Target, DUF6933 domain-containing protein from Flavobacteriaceae (possibly one domain of it): MTEIFTTKKLEKIIKKKIDSQTIELENIFGKWNASVLFIAKKKYLIFVNAKTFYSVIIPQFSTKDLDKISELFLENFHAQLNFEKISLDFDLLKQNIGELRFRQTDNDKKVTGIINYYISKIDYLKYDYEIFNSMVIREMTKKLNITPFKQLNWKLPNEVMSEIIKTTSV

Starting binder, a nanobody, with residues counted sequentially from the first one shown: EVQLQASGGGLVQPGGSLRLSCAASGISVSRSNMSWYRQAPGKQREVVATITRRGKLIYQDSVEGRFTISRDMAKNTVYLQMNSLKPEDTAVYFCNAEDADEDYATYWGQGTQVTVSS

Folding the sequences together gives this model.
């Protein structure tokens, strides 16, 4: 299982999915933080990994998709990795992620600050595009994942994610 | 009312070619963002090619260089030329239109089956 800590914006939208039970995290990716953003009047979910700052966006999310959200996350995470030339077998990814458990915010100001920065960057980047299908979302998300951060010793989130995948897949 | 009629699917050997057509009525292909999606059994529907209202071409990495999206404004039709087909391209293919003038209203055509088998 994978714990997803939600911002207050996202919590309001998915409140029935919030689970108060704590689990111990044993997978290589650890915990994520998630929020909602709006592009062209449609909802998108953004997930940010707390170790790597790697981001995954689920395009055009509807509340009808709540029951499939673990499947959607897995597919979008795997697709984003492939788009960024980071190789990982889908079944291994599925095994490590498992089911998503959405939690109230963990008040991690570091990761929340990264999410807010990413949302601001998307708000700027979206004016360069005419359509926001999953292919465009992969491209915009890559621009987030190649942003250097002081907190990562000026490494890129996709580099740190690739390192975790390589050191654990052996 | 908006209708998108997809056709041109079939059975083809690996390395072969197919041309899909999407005839539109009730919407202009020149004023819309037009895309081809595909859905393999047990998988989510995924976009493979887009031609934007302004004519920008966007392709999924796995099909770039093999697939070409185009439009014929006189016939109000969008095409997907698929070359060097692989078994992995086997799916139902759907035409999609997004009308930026109508608050990004989205329309789907019926699917056309593409099967690539050795």
């Amino acid at each position: 299982m994978t714990e997803i800590f939600t911002t207050k914006k996202l919590e309001k939208i998915i409140k029935k999915k919030i689970d108060s039970q704590t689990i111990e995290l044993e997978n290589i990716f650890g915990k994520w933080n998630a929020s909602v953003l709006f592009i062209a009047k449609k909802k998108y979910l953004i997930f940010v990994n707390a170790k790597t700052f790697y981001s995954v966006i689920i395009p055009q999310f509807s509340t009808k998709d709540l029951d499939k959200i673990s499947e959607l996350f897995l597919e979008n995470f795997h697709a984003q990795l492939n788009f960024e030339k980071i190789s990982l077998d889908f079944d291994l990814l599925k095994q490590n992620i498992g089911e998503l458990r959405f939690r109230q915010t963990d008040n991690d100001k570091k990761v929340t600050g990264i999410i807010n920065y990413y949302i601001s960057k998307i708000d700027y980047l979206k004016y360069d595009y005419e359509i926001f299908n999953s292919m465009v979302i992969r491209e915009m998300t890559k621009k987030l994942n190649i942003t250097p951060f002081k907190q990562l010793n000026w490494k890129l989130p996709n580099e740190v994610m690739s390192e975790i995948i390589k050191t654990t897949s052996v | 009312e908006v209708q998108l009629q997809a056709s041109g699917g079939g059975l083809v050997q690996p390395g072969g070619s197919l041309r899909l057509s999407c005839a539109a009525s009730g919407i202009s292909v020149s004023r819309s963002n037009m895309s081809w999606y595909r859905q393999a059994p047990g998988k989510q529907r995924e976009v493979v090619a887009t031609i934007t209202r302004r004519g920008k071409l966007i392709y999924q990495d796995s099909v770039e260089g093999r697939f070409t999206i185009s439009r014929d404004m006189a016939k109000n039709t969008v095409y997907l030329q698929m070359n060097s087909l692989k078994p992995e391209d086997t799916a139902v293919y759907f035409c999609n239109a997004e009308d930026a003038d109508e608050d990004y209203a989205t329309y789907w055509g019926q699917g056309t089956q593409v099967t690539v088998s050795s």

All structures and binding effects described here are computed predictions; none of them has been measured.

### Asn33→Gly/Thr52→Ala

After Asn33→Gly/Thr52→Ala, how well does this binder bind? The template here is the starting nanobody; each later design is built on the best one so far.

Prediction: Probably far better than before. Both mutations are carried forward into the template.

Residue 33 sits in CDR1 and residue 52 in CDR2. The starting nanobody has no reliably modelled placement on the target, so there are no old contacts to compare. In the new model, the binder's Gly33 lies at the edge of the interface and only just reaches the target's Ile131, while Ala52 rests against the target's Tyr129. Both mutations shorten a side chain, so a plausible inference is that the smaller residues let the CDRs come close to the target. Because they are made together, neither can be credited alone.

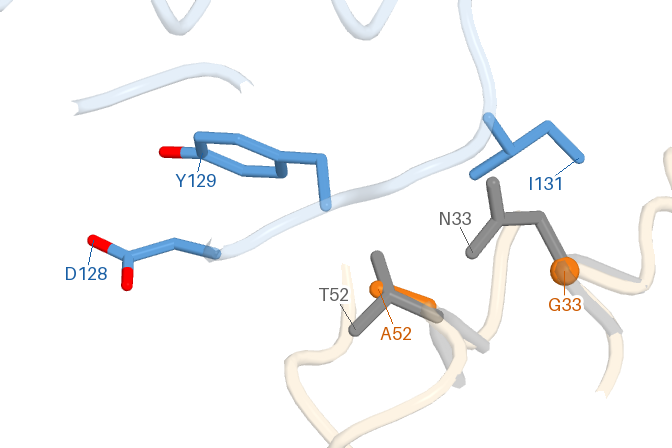
Close-up of Thr52→Ala and Asn33→Gly, with the old binder laid onto the new pose, old side chains gray, new ones orange, and the target's Asp128, Tyr129 and Ile131 blue. These views use one predicted model apiece and draw its polar contacts as dashes; the text counts only contacts that most of the models share.

### Ile58→Leu/Glu98→Gln

Does Ile58→Leu/Glu98→Gln help or hurt?

Prediction: Helps, by a clear margin. The template now carries Leu58 and Gln98 as well.

Residue 58 is in CDR2. As Ile, it packs against the target's Tyr129, Met135 and Glu139; as Leu, it keeps all three and adds Val136, on the same target helix as Met135 and Glu139. Residue 98 is in CDR3. Both Glu98 and Gln98 pack on the target's Ile131 and hydrogen-bond to the backbone of its Phe132, so that mutation removes a negative charge without altering the listed contacts. The added hydrophobic contact from Leu58 may contribute to the gain, but the design doesn't separate the two mutations.

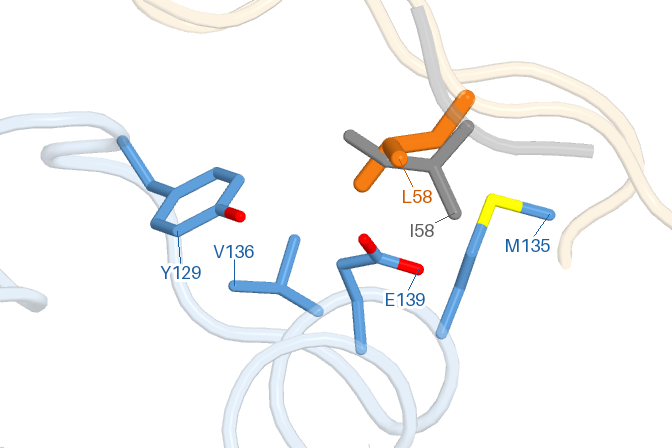
Close-up of Ile58→Leu with the target's Tyr129, Met135, Val136 and Glu139.

### Arg53→Tyr/Tyr59→Ser

Identify the impact of Arg53→Tyr/Tyr59→Ser on the binding strength of this binder.

Prediction: Binding strength decreases. The template keeps Arg53 and Tyr59.

Both positions are in CDR2. In the template, Arg53 packs on the target's Glu130 and forms a salt bridge with it, while its backbone pairs with the backbone of the target's Tyr129. Tyr53 keeps the backbone pairing and the packing but loses the salt bridge, since Tyr carries no positive charge. Residue 59 grazes the target's Met135 whether it is Tyr or Ser. The lost charge pair is the most visible change and a likely reason for the drop, though a share from Tyr59→Ser can't be excluded.

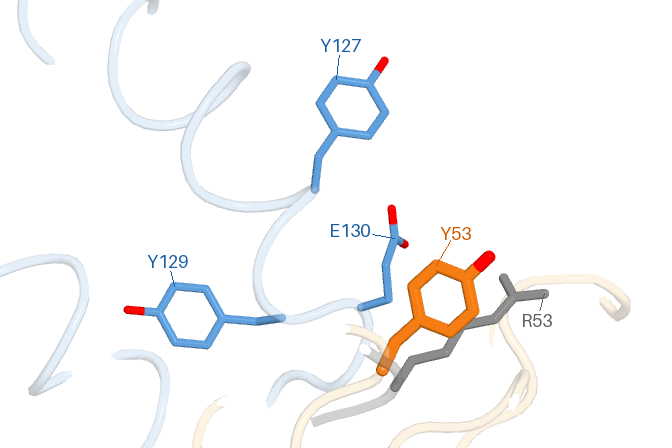
Close-up of Arg53→Tyr with the target's Tyr127, Tyr129 and Glu130.

### Arg54→Tyr/Ala100→Tyr

If the binder carried Arg54→Tyr/Ala100→Tyr, would its binding to the target get stronger?

Prediction: No, it would weaken instead. Arg54 and Ala100 stay in the template.

Arg54, in CDR2, hydrogen-bonds to the backbone of the target's Tyr127 and forms a salt bridge with the target's Glu130. Tyr54 makes only marginal contact with those two residues. In CDR3, residue 100 packs on Glu130 as either Ala or Tyr, and the binder's Tyr104 gains a hydrogen bond to Glu130. That gain doesn't make up the difference in the prediction. Losing a positive charge beside the target's Glu130 is a reasonable explanation, but the two mutations are not tested separately.

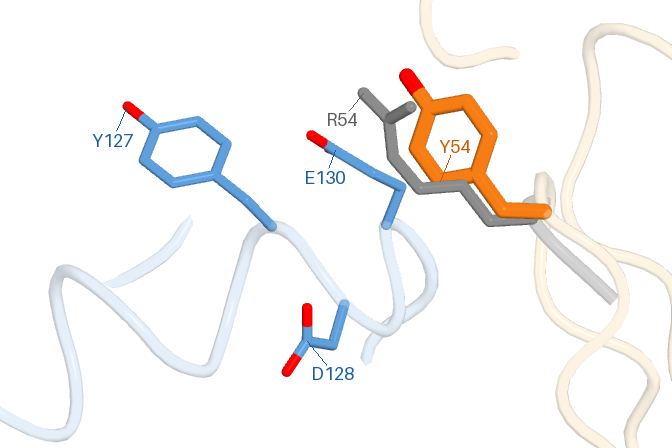
Close-up of Arg54→Tyr with the target's Tyr127, Asp128 and Glu130.

### Ser35→His/Ala100→His

With respect to the target, does the Ser35→His/Ala100→His variant of the binder bind more tightly than the template?

Prediction: No; binding is much weaker. Neither mutation is kept.

Ser35, in CDR1, is a small polar residue that hydrogen-bonds to the target's Asn133. Ala100, in CDR3, packs on the target's Glu130. With His at both positions, the model no longer places the binder reliably, so no new contacts can be read. His is considerably larger than Ser or Ala, and the added bulk may be hard to fit where the template's side chains are small. Which of the two does more harm is unresolved.

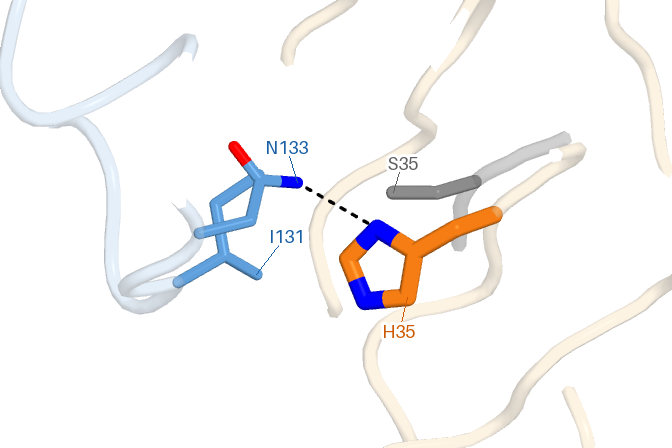
Close-up of Ser35→His with the target's Ile131 and Asn133.

### Ser35→Arg/Gln98→Asn

After Ser35→Arg/Gln98→Asn, how well does this binder bind?

Prediction: Probably far less well than before. The template still has Ser35 and Gln98.

Two contacts are at stake: the hydrogen bond from the binder's Ser35 to the target's Asn133, and those of the binder's Gln98, which packs on the target's Ile131 and hydrogen-bonds to the backbone of Phe132. The variant has no dependable predicted placement, so neither set can be traced further. Arg is much longer than Ser, and Asn is shorter than Gln, so one side chain may be too big and the other too short to reach. That is an inference about the pair, not a verdict on either mutation.

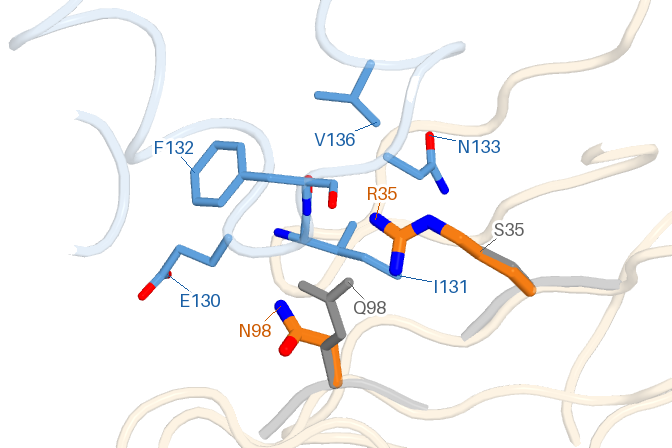
Close-up of Gln98→Asn and Ser35→Arg, the variant laid onto the earlier design's pose, with the target's Glu130, Ile131, Phe132, Asn133 and Val136.

### Arg54→Phe/Tyr104→Asp

Does Arg54→Phe/Tyr104→Asp help or hurt?

Prediction: Hurts, and badly. Arg54 and Tyr104 remain in the template.

The binder's Arg54 hydrogen-bonds to the backbone of the target's Tyr127 and forms a salt bridge with Glu130. Tyr104, in CDR3, packs against the target's Ala40, Glu130 and Phe132. After the mutations, the binder has no reliable modelled position. Phe54 takes away a positive charge near the target's Glu130, and Asp104 replaces an aromatic ring with a negative charge near that same acidic residue. Both changes look unfavorable there, but their separate costs are unknown.

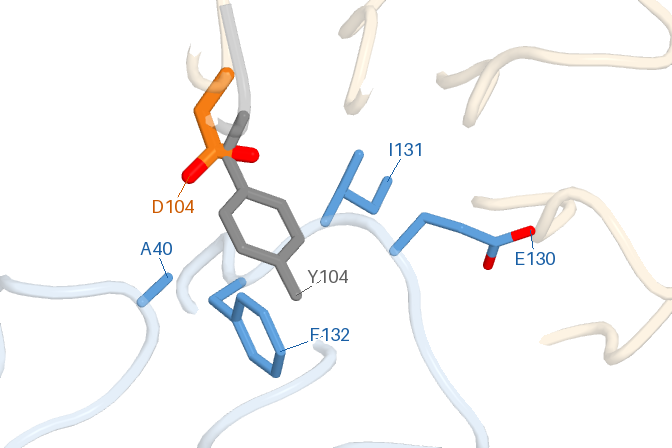
Close-up of Tyr104→Asp with the target's Ala40, Glu130, Ile131 and Phe132.

### Gly33→Glu/Tyr104→Asp

Identify the impact of Gly33→Glu/Tyr104→Asp on the binding strength of this binder.

Prediction: Binding strength decreases sharply. The template keeps Gly33 and Tyr104.

Gly33, in CDR1, makes slight contact with the target's Glu130 and Ile131, and Tyr104 again supplies packing on Ala40, Glu130 and Phe132. The variant can't be placed with any reliability. Both mutations bring a negative charge to a position that lies near the target's Glu130 in the template, so repulsion between like charges is a plausible cause. Tyr104→Asp is now present in two designs with a severe predicted loss, but never on its own, which makes it suspect rather than proven.

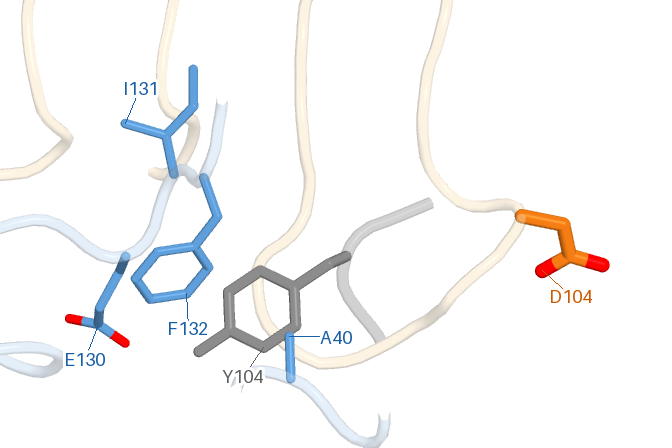
Close-up of Tyr104→Asp, the variant laid onto the earlier design's pose, with the target's Ala40, Glu130, Ile131 and Phe132.

### Asp103→Asn

If the binder carried Asp103→Asn, would its binding to the target get stronger?

Prediction: No, binding would stay about the same. The template keeps Asp103.

Asp103, in CDR3, packs on the target's Lys41 and forms a salt bridge with it. Asn103 is close in size but uncharged: the packing remains and the salt bridge goes. As this is a single mutation, the comparison is clean, and it suggests that this particular charge pair adds little to predicted binding. An opposite-charge contact in a model is not automatically an important one.

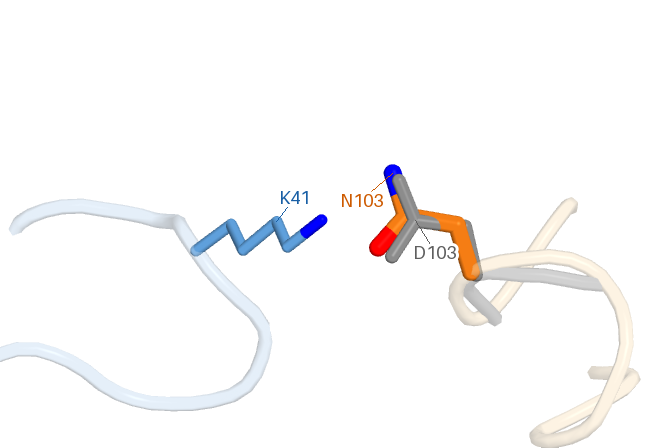
Close-up of Asp103→Asn with the target's Lys41.

### Ala52→Ile/Glu102→Arg

With respect to the target, does the Ala52→Ile/Glu102→Arg variant of the binder bind more tightly than the template?

Prediction: No; binding is weaker. Ala52 and Glu102 are retained.

In CDR2, residue 52 packs on the target's Tyr129 as Ala and still does as Ile. Its surroundings shift, though. The binder's Thr50 loses its packing on the target's Ile131, Arg53 gives up its backbone pairing with Tyr129 for a backbone hydrogen bond to Glu130, and Lys56 trades packing on Tyr129 for a salt bridge with Glu139. Residue 102, in CDR3, has no lasting target contact before or after. The larger Ile side chain may push neighboring residues out of their earlier arrangement.

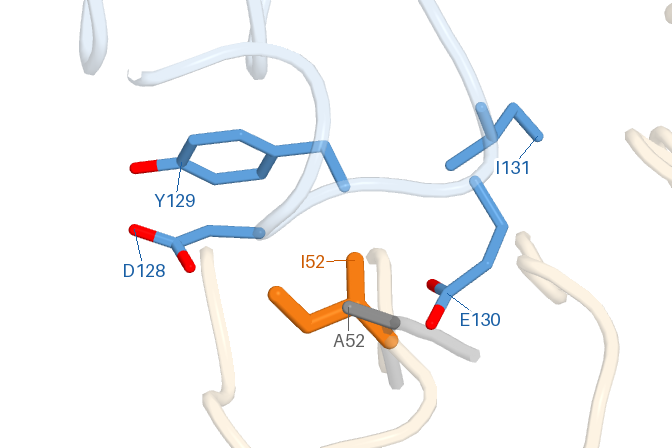
Close-up of Ala52→Ile with the target's Asp128, Tyr129, Glu130 and Ile131.

### Ala52→Ile

After Ala52→Ile alone, how well does this binder bind?

Prediction: Probably far less well than before. Ala52 stays in the template.

With Glu102 left in place, Ile52 again packs on the target's Tyr129, and again the neighbors change. Thr50 loses the target's Ile131, and Arg53 loses both its backbone pairing with Tyr129 and its salt bridge with Glu130. Lys56 gains a salt bridge with Glu139, which is not enough to compensate. The single mutation points to the bulk of Ile as the likely problem. Why the loss is larger here than in the version with Arg102 isn't explained by residue 102, which touches nothing steadily in either form.

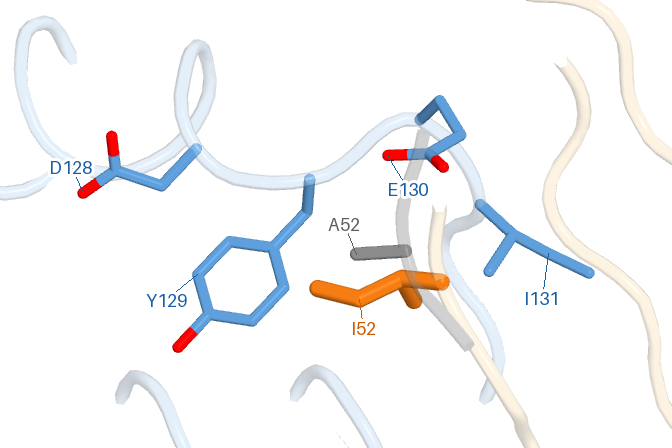
Close-up of Ala52→Ile with the target's Asp128, Tyr129, Glu130 and Ile131.

### Lys56→Glu

Does Lys56→Glu help or hurt?

Prediction: Helps, by a clear margin. Glu56 joins the template.

Lys56, in CDR2, packs on the target's Tyr129 but sits near the target's Lys143, a residue of like charge. Glu56 keeps the packing, adds a hydrogen bond to Tyr129 and forms a salt bridge with Lys143. Swapping repulsion for attraction is the likely benefit, and it outweighs a new drawback, the nearness of the target's acidic Glu139. The surroundings adjust too: Arg53 loses its salt bridge with Glu130 but now hydrogen-bonds to the backbone of Tyr127 and pairs through its own backbone with Asp128, while Val47 and Thr50 lose packing on Asn133 and Ile131.

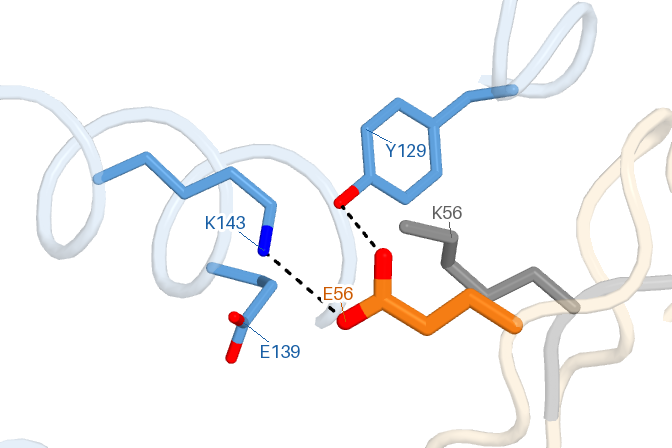
Close-up of Lys56→Glu with the target's Tyr129, Glu139 and Lys143.

### Arg31→Gln/Glu56→Phe

Identify the impact of Arg31→Gln/Glu56→Phe on the binding strength of this binder.

Prediction: Binding strength decreases. The template keeps Arg31 and Glu56.

Phe56 packs on the target's Asp128 and Tyr129, but it can't replace Glu56's hydrogen bond to Tyr129 or its salt bridge with Lys143. Arg31, in CDR1, only grazes the target's Glu130, and Gln31 has no steady contact at all. Elsewhere, Arg53 recovers its salt bridge with Glu130 but loses its newer contacts with Tyr127 and Asp128. The missing negative charge opposite Lys143 probably matters most, though Arg31→Gln may add to the loss.

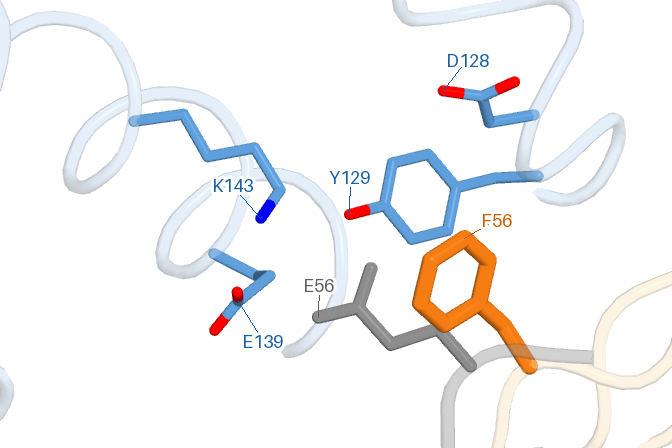
Close-up of Glu56→Phe with the target's Asp128, Tyr129, Glu139 and Lys143.

### Ser32→Phe/Arg53→Met

If the binder carried Ser32→Phe/Arg53→Met, would its binding to the target get stronger?

Prediction: No, it would weaken instead, and severely. Ser32 and Arg53 stay in the template.

Arg53 is well connected: its side chain hydrogen-bonds to the backbone of the target's Tyr127 and packs on Glu130, and its backbone pairs with Asp128 and Tyr129. Ser32, in CDR1, lightly touches Tyr129 and Glu130. The variant has no trustworthy predicted placement. Met can't offer Arg's charge or hydrogen bonding, and Phe is far bulkier than Ser, so either mutation could be responsible.

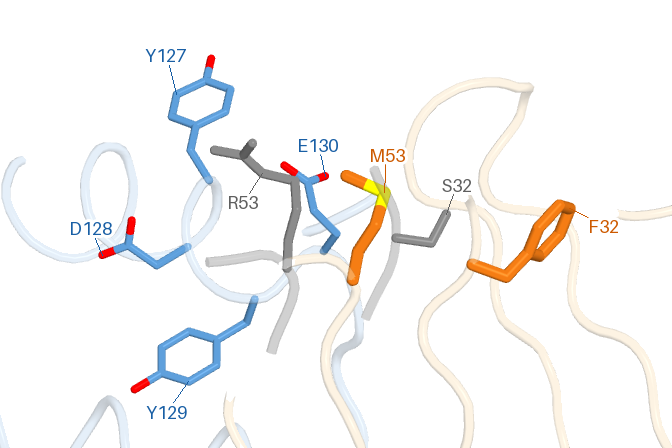
Close-up of Arg53→Met and Ser32→Phe with the target's Tyr127, Asp128, Tyr129 and Glu130.

### Leu57→Thr

With respect to the target, does the Leu57→Thr variant of the binder bind more tightly than the template?

Prediction: No, binding is essentially unchanged. The template keeps Leu57.

Although residue 57 lies in CDR2 between two contacting positions, neither Leu nor Thr makes a lasting contact with the target. A side chain that doesn't take part in the interface can plausibly be changed at little cost, which fits the result.

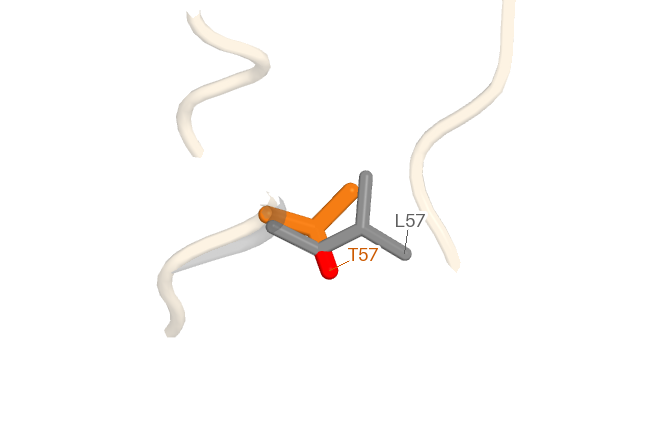
Close-up of Leu57→Thr, where no target residue is close enough to be drawn.

### The best design

The best design is the template as it stands after Lys56→Glu. It differs from the starting nanobody by Asn33→Gly, Thr52→Ala, Lys56→Glu, Ile58→Leu and Glu98→Gln, and is predicted to bind far better.

Final binder: EVQLQASGGGLVQPGGSLRLSCAASGISVSRSGMSWYRQAPGKQREVVATIARRGELLYQDSVEGRFTISRDMAKNTVYLQMNSLKPEDTAVYFCNAQDADEDYATYWGQGTQVTVSS

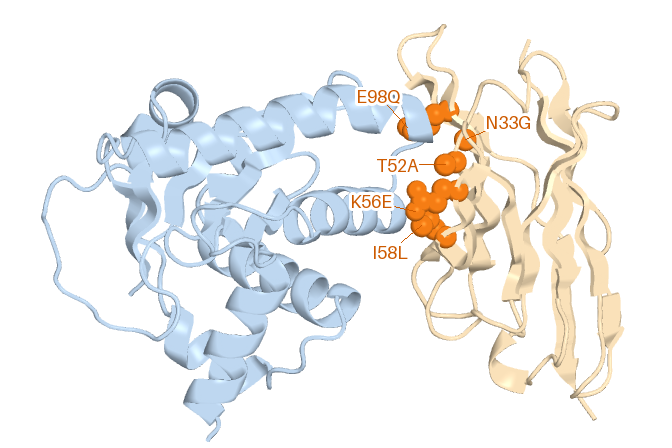
The whole final complex, with the target pale blue, the binder pale orange, and the side chains that differ from the start shown as orange spheres.

### What this target wants from a binder

The predictions favor a binder whose CDR2 lies along the target's Tyr127–Glu130 stretch and the helix carrying Met135, Glu139 and Lys143, with CDR1 and CDR3 covering the loop from Glu130 to Asn133.

At position 52, keep the side chain small: Ile is predicted to hurt both alone and in company. At 56, a negative charge suits the target's Lys143; Lys and Phe both do less well, though Phe was tested only alongside another mutation. At 58, Leu offers good hydrophobic packing on Met135 and Val136, with its share of the gain unproven.

Arg is favored at 53 and 54, where the target presents Asp128, Glu130 and the backbone of Tyr127. Every uncharged replacement tried there came with weaker predicted binding, always with a second mutation present. The same doubt applies to keeping position 33 as Gly, position 35 as a small Ser near Asn133, position 98 as Gln, and position 104 as an aromatic Tyr rather than Asp.

Avoid bulk where CDR1 and CDR2 sit close to the target, and avoid new negative charge near Glu130. Positions 57 and 103 are more forgiving: Thr at the first and Asn at the second leave predicted binding about the same, even though Asn103 gives up a salt bridge with Lys41.